Biochemist: The site is a mostly helical surface where acidic side chains sit among small polar residues and a few exposed hydrophobic ones. How does a binder cover it without leaving charges stripped of water and unpaired? The target is a sigma factor-like helix-turn-helix DNA-binding protein from Gemmiger, and the binder is a nanobody.

Target: MTYEEKVRWLRRYRDALRLEEELRQELEAQRARACKTTAALTGMPGGGSSSRDKIPESVERILDIVSALQTQTDICTDICGEIISFVNNISDTRTEEIFRRRYIRGETFEAIAEAMDLSSKWVKMLHDKFLQSTNIF

Starting nanobody: QVQLVESGGGLVQPGGSLRLSCVDSRSGVRRISWNWYRQAPGKERELVAALSFTGTAKYADSVKGRFTISRDNAKNTVYLQMRDLKPEDTAVYYCNLVDDNIYGKQPWGQGTQVTVSS

Folding the sequences together gives this model.
């Protein structure tokens, strides 16, 4: 694997979490929309067939998002296990902490450097040196 | 603390087969991500096979098509079925795991020796 492929492989967990959060936000939006549609039907005289058509589509979309979210949660769990296994096998304690903070906790190199009392350049150098010398598989 | 016991190693001729086992002796049903590593003399420990929480298997290129990882959740056991064994597969084989509640480093067991020699 190239250096860039290794970084992409390690970023999978944080990227998967972003997609999970996007699905959760979409689910909230669709549930709120469905709630407003239901209130409009109960509060409006003579609700029409177009309101009925919206209710089935709204429920169907909610169910699709719930299914996608369940799948995405499983993906996040699997990738987390992979990344934790990789990080746990790093022998150098300082390098291990850099990778845990970067790829599991999602910290920037600047934040990692501050937390570990190191320069940002040195944190990135340790990270890059380890990745260049290591195979993921 | 996790206690893992590897077994099933031995001496085998090239082209032979072995099935390794690794048991997590803790009681209770757990969601476990399993790994098999190997370490040849004078070499670094390397990942050979992994089985994710949801059951997806992944392999090192050197063993793809020859090794199969599987598990029996009722027995808290992971297996490594090794076929078409080669001298370069000679190593001590170790398992480890990640579960839902234990994400930190785990101590390595003694491992099980696999020797491929004619």
């Amino acid at each position: 694997m190239t250096y860039e492929e290794k970084v992409r492989w390690l970023r999978r967990y944080r990227d998967a979490l972003r997609l999970e959060e996007e699905l959760r936000q979409e689910l909230e939006a669709q549930r709120a929309r469905a709630c407003k549609t239901t209130a409009a039907l109960t509060g409006m005289p003579g609700g029409g067939s177009s309101s009925r058509d919206k209710i089935p589509e709204s429920v169907e979309r909610i169910l699709d998002i719930v299914s996608a979210l369940q799948t995405q949660t499983d993906i996040c769990t699997d990738i987390c296990g992979e990344i934790i296994s990789f990080v746990n096998n790093i022998s150098d304690t300082r390098t291990e902490e850099i990778f845990r903070r970067r790829y599991i906790r999602g910290e920037t190199f600047e934040a990692i450097a501050e937390a570990m009392d190191l320069s940002s350049k040195w944190v990135k150098m340790l990270h890059d040196k380890f990745l260049q010398s290591t195979n993921i598989f | 603390q996790v206690q893992l016991v590897e077994s099933g190693g031995g001496l085998v001729q090239p082209g032979g087969s072995l099935r390794l086992s690794c048991v997590d002796s803790r009681s209770g049903v757990r969601r476990i991500s399993w790994n098999w590593y190997r370490q040849a003399p004078g070499k670094e420990r390397e990942l050979v096979a992994a089985l994710s929480f949801t059951g997806t298997a992944k392999y090192a290129d050197s063993v793809k098509g020859r090794f199969t990882i599987s598990r029996d959740n009722a027995k808290n056991t992971v297996y490594l079925q090794m076929r078409d064994l080669k001298p370069e597969d000679t190593a001590v084989y170790y398992c480890n795991l990640v579960d839902d509640n234990i994400y930190g480093k785990q101590p390595w067991g003694q491992g099980t020796q696999v020797t491929v020699s004619s």

Structural biologist: Every structure and outcome here comes from a prediction model rather than a measurement, so real binding may differ. Numbering runs sequentially along each chain, not by an antibody scheme.

At the start, the binder's CDR2 faces the acidic patch: Ser52 and Thr54 hydrogen-bond to target Asp78, and Lys58 pairs with target Glu82. In CDR3, Val98 and Tyr103 rest against target Ile84, while Lys105 pairs with target Glu96. Framework residues Tyr37 and Leu47 meet target Asn89 and Phe137, respectively.

Biochemist: What happens with S52D and K105R?

Structural biologist: The pair is predicted to diminish binding sharply. Binder Ser52 normally bonds to target Asp78, and Lys105 reaches target Asn88, Glu96 and the Ile90 backbone. The variant cannot be placed reliably, so its contacts are unknown. An aspartate facing Asp78 would plausibly be repelled, though the arginine may also fit poorly. The starting design remains the baseline.

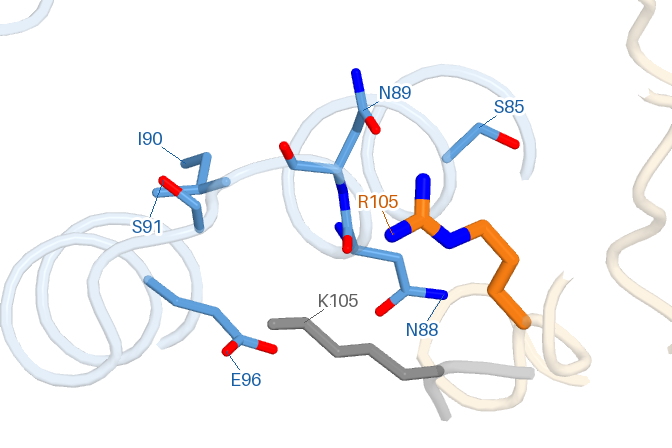
K105R is overlaid on the baseline pose near target Asn88, Ile90 and Glu96, with the old side chain gray, the new one orange and target residues blue. Only one of the repeated predictions is pictured each time, with dashes for its possible hydrogen bonds; the text goes by what most predictions agree on, which may be fewer bonds.

Biochemist: And R31K with Y103F?

Structural biologist: Predicted binding is about the same, so neither is kept. Position 31 in CDR1 only grazes the target with either side chain. Binder Phe103 still lies against target Ile84, and its backbone bonds to target Arg100 as well as Asn88, while binder Phe53 loses contact with target Gly81. The tyrosine hydroxyl looks dispensable.

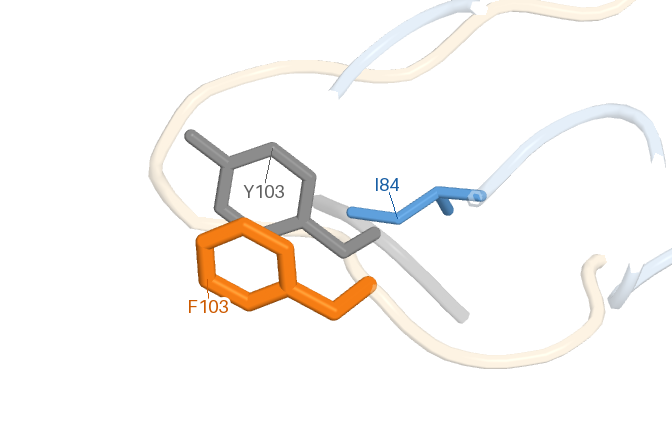
Y103F is shown beside target Ile84.

Biochemist: How about S52P, T56G and V98Y together?

Structural biologist: They are predicted to diminish binding greatly, and are dropped. No dependable bound arrangement emerges. Proline removes the binder hydroxyl facing target Asp78, glycine may loosen CDR2 where Thr56 brushes that aspartate, and tyrosine may be too bulky for Val98's place against target Ile84. Any of these could be responsible.

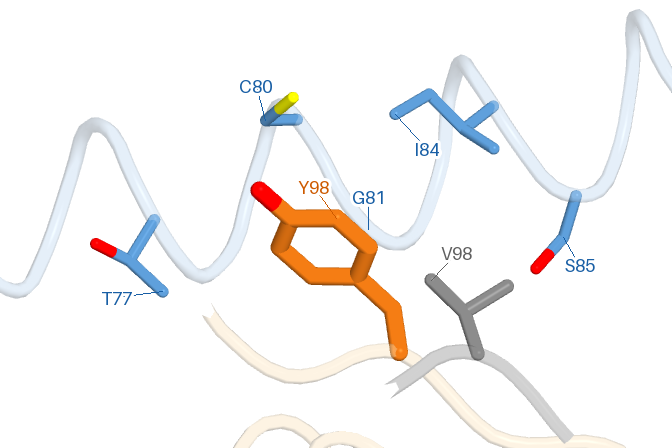
V98Y appears with target Cys80, Gly81, Ile84 and Ser85.

Biochemist: What do T56S and Y103Q do?

Structural biologist: Expected binding is much diminished, and the baseline stands. Binder Thr56 has little contact to lose, whereas Tyr103 covers target Ile84. Since phenylalanine is tolerated there, trading the ring for a polar amide is the likelier cause, although there is no trustworthy complex to confirm it.

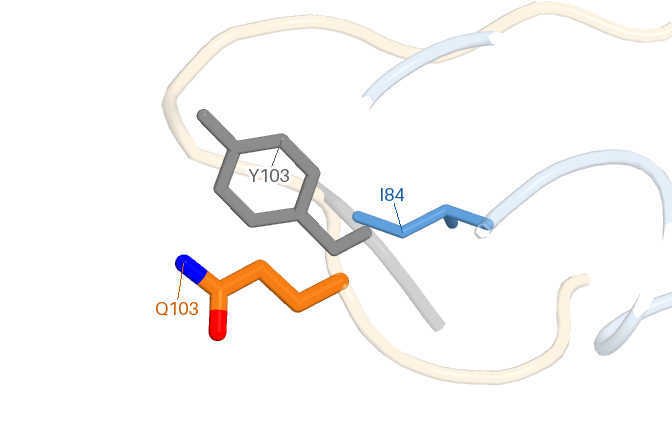
Y103Q is drawn next to target Ile84.

Biochemist: Suppose the substitutions are T54I and Y59F.

Structural biologist: That variant is predicted to diminish binding severely, with no clear docking position, and is set aside. Binder Thr54 sits against target Asp74 and Asp78, bonding to the latter through both side chain and backbone. Isoleucine would put hydrocarbon where a hydroxyl satisfies a carboxylate. That probably matters more than the change at binder Tyr59, which only skims target Phe137.

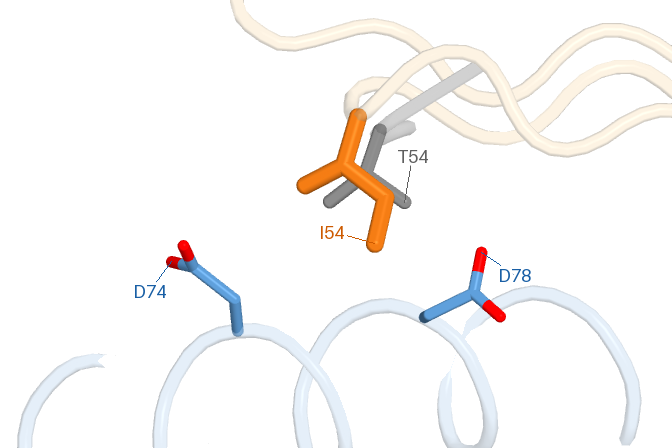
T54I is shown with target Asp74 and Asp78.

Biochemist: What about A50W with G104D?

Structural biologist: They leave predicted binding essentially unchanged and are not carried forward. In CDR2, Ala50 hardly reaches target Phe137, whereas Trp50 presses against target Gly81 and Glu82. Binder Arg31 and Arg45 also gain hydrogen bonds to target Thr77 and Asn89, respectively. But binder positions 103 and 104 lose their backbone bonds to target Asn88, Tyr103 leaves target Ile84, and Phe53 leaves target Gly81. Gains and losses seem to cancel.

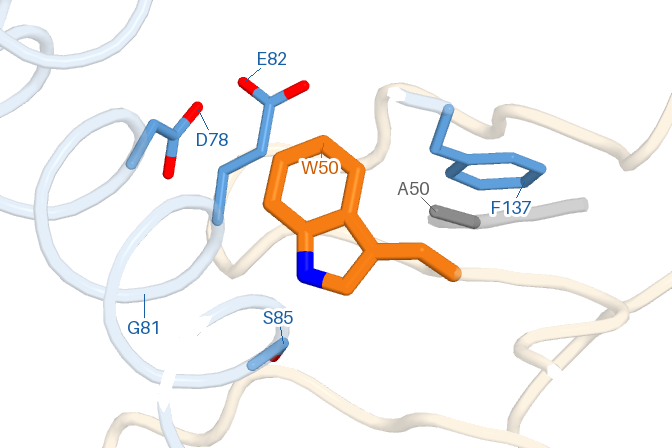
A50W appears among target Gly81, Glu82 and Phe137.

Biochemist: And K58E combined with Y103F?

Structural biologist: Binding is predicted to diminish steeply, so the baseline holds. The variant has no reliable placement, but Y103F is tolerated in the earlier pair, which points to K58E. Binder Lys58 forms a salt bridge with target Glu82 and leans on target Phe137, despite the nearby positive charge of target Arg12. Glutamate might suit Arg12, but would turn the attraction to Glu82 into repulsion.

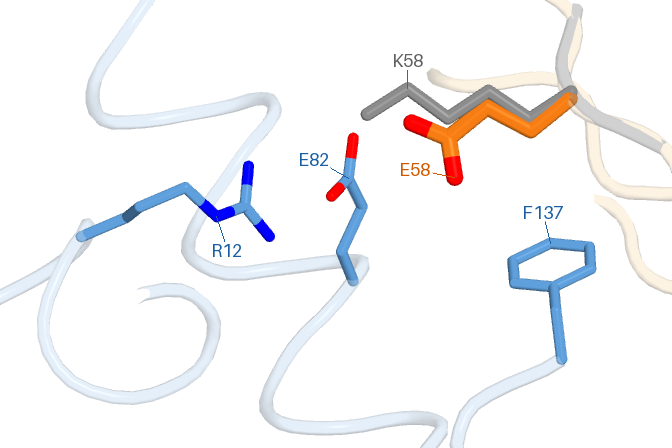
K58E is overlaid on the baseline pose with target Arg12, Glu82 and Phe137.

Biochemist: How do F53R and I102L fare?

Structural biologist: They are predicted to boost binding, and this variant becomes the baseline. Binder Phe53 lies over target Thr77 and Gly81; Arg53 keeps the Thr77 contact and adds a salt bridge to target Asp74. Arginine plausibly suits this spot because its stem can pack while its tip meets an acid.

In CDR3, Ile102 has no consistent partner, but the Leu102 backbone bonds to target Arg100. Binder Ile32 also settles onto target Thr77, Cys80 and Gly81, while binder Tyr103 and Gly104 release target Asn88, and Tyr103 leaves target Ile84. Neither substitution can take sole credit.

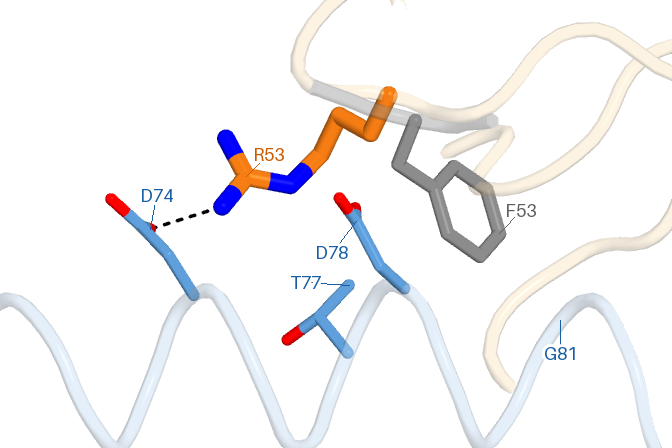
F53R is shown with target Asp74, Thr77, Asp78 and Gly81.

Biochemist: From there, what do I32G and K105R give?

Structural biologist: Strongly diminished binding is expected, so both are discarded. Glycine deletes the CDR1 side chain covering target Thr77, Cys80 and Gly81, which is a likely cost. Binder Lys105 touches the target only lightly in this baseline, but neither variant containing K105R docks convincingly, so arginine may share the blame.

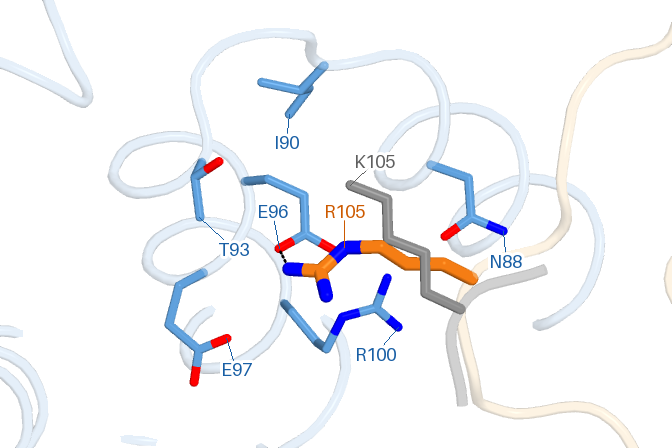
K105R is drawn near target Asn88, Glu96 and Arg100.

Biochemist: What about N35P and R53K?

Structural biologist: This pair is predicted to boost binding, and both enter the baseline. In CDR1, Asn35's hydrogen bond to target Ser85 gives way to proline packing, and binder Ser33 now bonds to that serine. Lys53 stays against target Thr77 without the Asp74 salt bridge. Binder Tyr37 also loses a bond to Ser85, and binder Trp108 loses contact with target Asn89. Proline may shape the backbone favorably, but the contacts alone do not explain the gain.

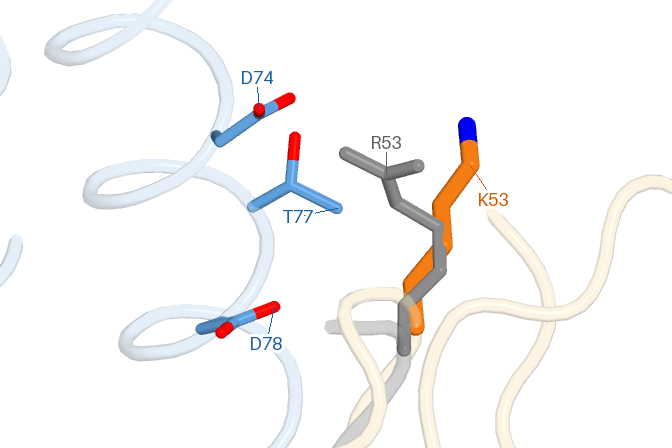
R53K appears beside target Asp74, Thr77 and Asp78.

Biochemist: And the combination of I32T, S52H and L102K?

Structural biologist: It is predicted to diminish binding drastically and is not kept. With no credible complex, the old contacts are the only guide. Threonine makes binder position 32 smaller and more polar, histidine puts a rigid ring where Ser52 bonds to target Asp78, and lysine brings charge where Leu102 now touches target Cys80. Their effects cannot be separated.

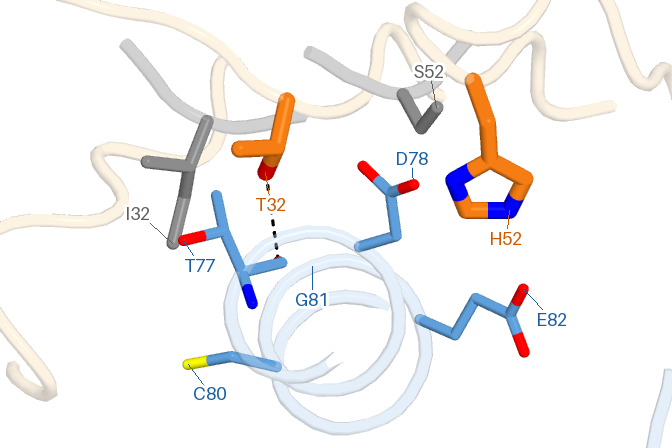
I32T and S52H are shown with target Thr77, Asp78, Cys80, Gly81 and Glu82.

Biochemist: What follows from S52R, G104S and K105Y?

Structural biologist: Modelled binding diminishes greatly, the placement is uncertain, and the baseline stays. Tyrosine cannot reproduce binder Lys105's salt bridge with target Glu96. Arg52 has a suitable charge for target Asp78, but its broad tip may not fit. Binder Gly104 merely brushes target Arg100, though its flexibility could matter.

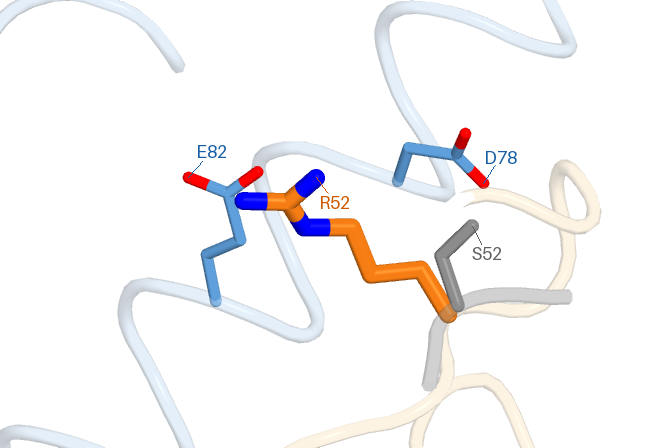
S52R is overlaid on the baseline pose beside target Asp78 and Glu82.

Biochemist: How does I32T do with Y59V?

Structural biologist: Together they are predicted to diminish binding by a wide margin, with no well-defined complex, and are rejected. Every variant replacing binder Ile32 fares badly, suggesting that its hydrophobic cover over target Thr77, Cys80 and Gly81 matters. Still, it never changes alone, and binder Tyr59 could support the fold despite scarcely touching target Phe137.

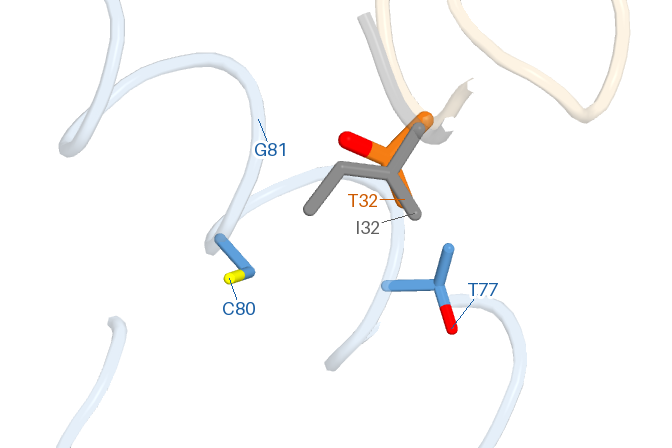
I32T is drawn with target Thr77, Cys80 and Gly81.

Biochemist: What about Y103W and G104Y?

Structural biologist: No real change in binding is predicted, so the baseline is retained. Binder Tyr103 now rests on target Arg105, and tryptophan does likewise. Tyr104 finds no lasting partner where glycine grazes target Arg100, although the binder's Leu102 backbone regains its bond to that arginine. Extra aromatic bulk appears to add little here.

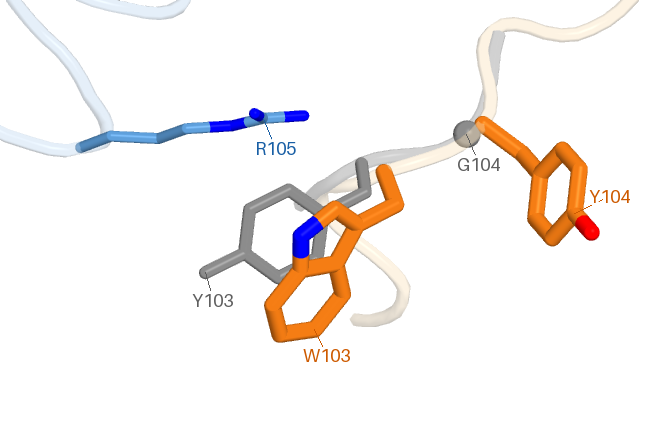
Y103W and G104Y appear with target Arg105.

Biochemist: And R30N, S52M and K53R?

Structural biologist: The three are predicted to boost binding and are carried forward. Binder Met52 gives up serine's hydrogen bond but lies along both target Asp78 and Glu82. Arg53 keeps the contact with target Thr77, restores the Asp74 salt bridge and bonds to Asp78 through its backbone. Binder position 30 has no steady contact before or after.

Elsewhere, binder Leu47 gains packing against target Ser85, Ala50 meets target Phe137, and Leu102 bonds to target Arg100, while Lys58 loses its packing against target Glu82. Neutral, flexible methionine may fit where aspartate, proline, histidine and arginine do not, but each comes with other substitutions.

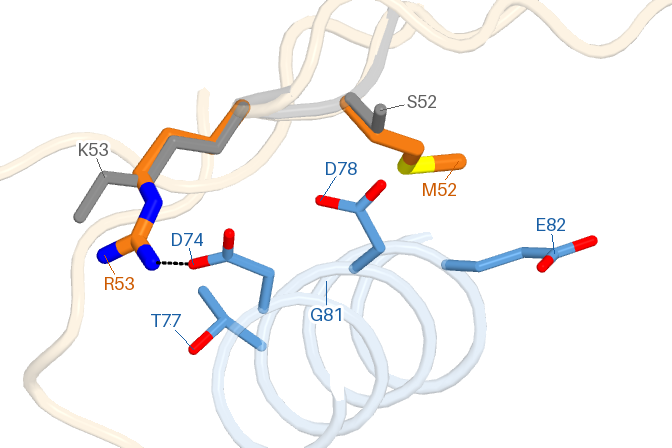
K53R and S52M are shown with target Asp74, Thr77, Asp78 and Glu82.

Biochemist: Which design comes out best overall?

Structural biologist: That one. Relative to the start it carries R30N, N35P, S52M, F53R and I102L, which together are predicted to boost binding greatly, and its interface is modelled with confidence.

Final nanobody: QVQLVESGGGLVQPGGSLRLSCVDSRSGVNRISWPWYRQAPGKERELVAALMRTGTAKYADSVKGRFTISRDNAKNTVYLQMRDLKPEDTAVYYCNLVDDNLYGKQPWGQGTQVTVSS

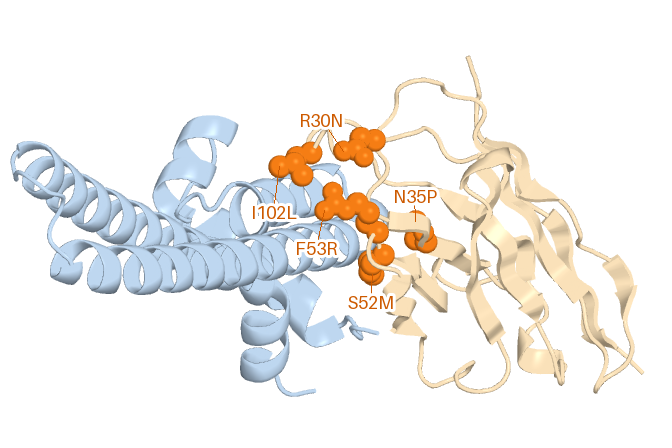
The whole final complex shows the target in pale blue and the binder in pale orange, with side chains that differ from the start as orange spheres.

Biochemist: So what does this target want from a binder?

Structural biologist: The predictions favor a partner for each of the main acids: binder Arg53 for target Asp74, the Thr54 hydroxyl for target Asp78, Lys58 for target Glu82 and Lys105 for target Glu96. The Asp74 bridge seems optional, since one improved variant lacks it.

Around these they favor nonpolar packing from the binder's Ile32, Pro35, Leu47, Met52, Val98 and Leu102, with an aromatic ring at 103. Binder Ser33, Tyr37 and Arg45 supply hydrogen bonds around target Ser85 and Asn89.

They argue against acids at binder positions 52 and 58, a smaller or polar residue at 32, losing the hydroxyl at 54, and replacing Lys105. Because the substitutions come in groups, each of these preferences remains an inference.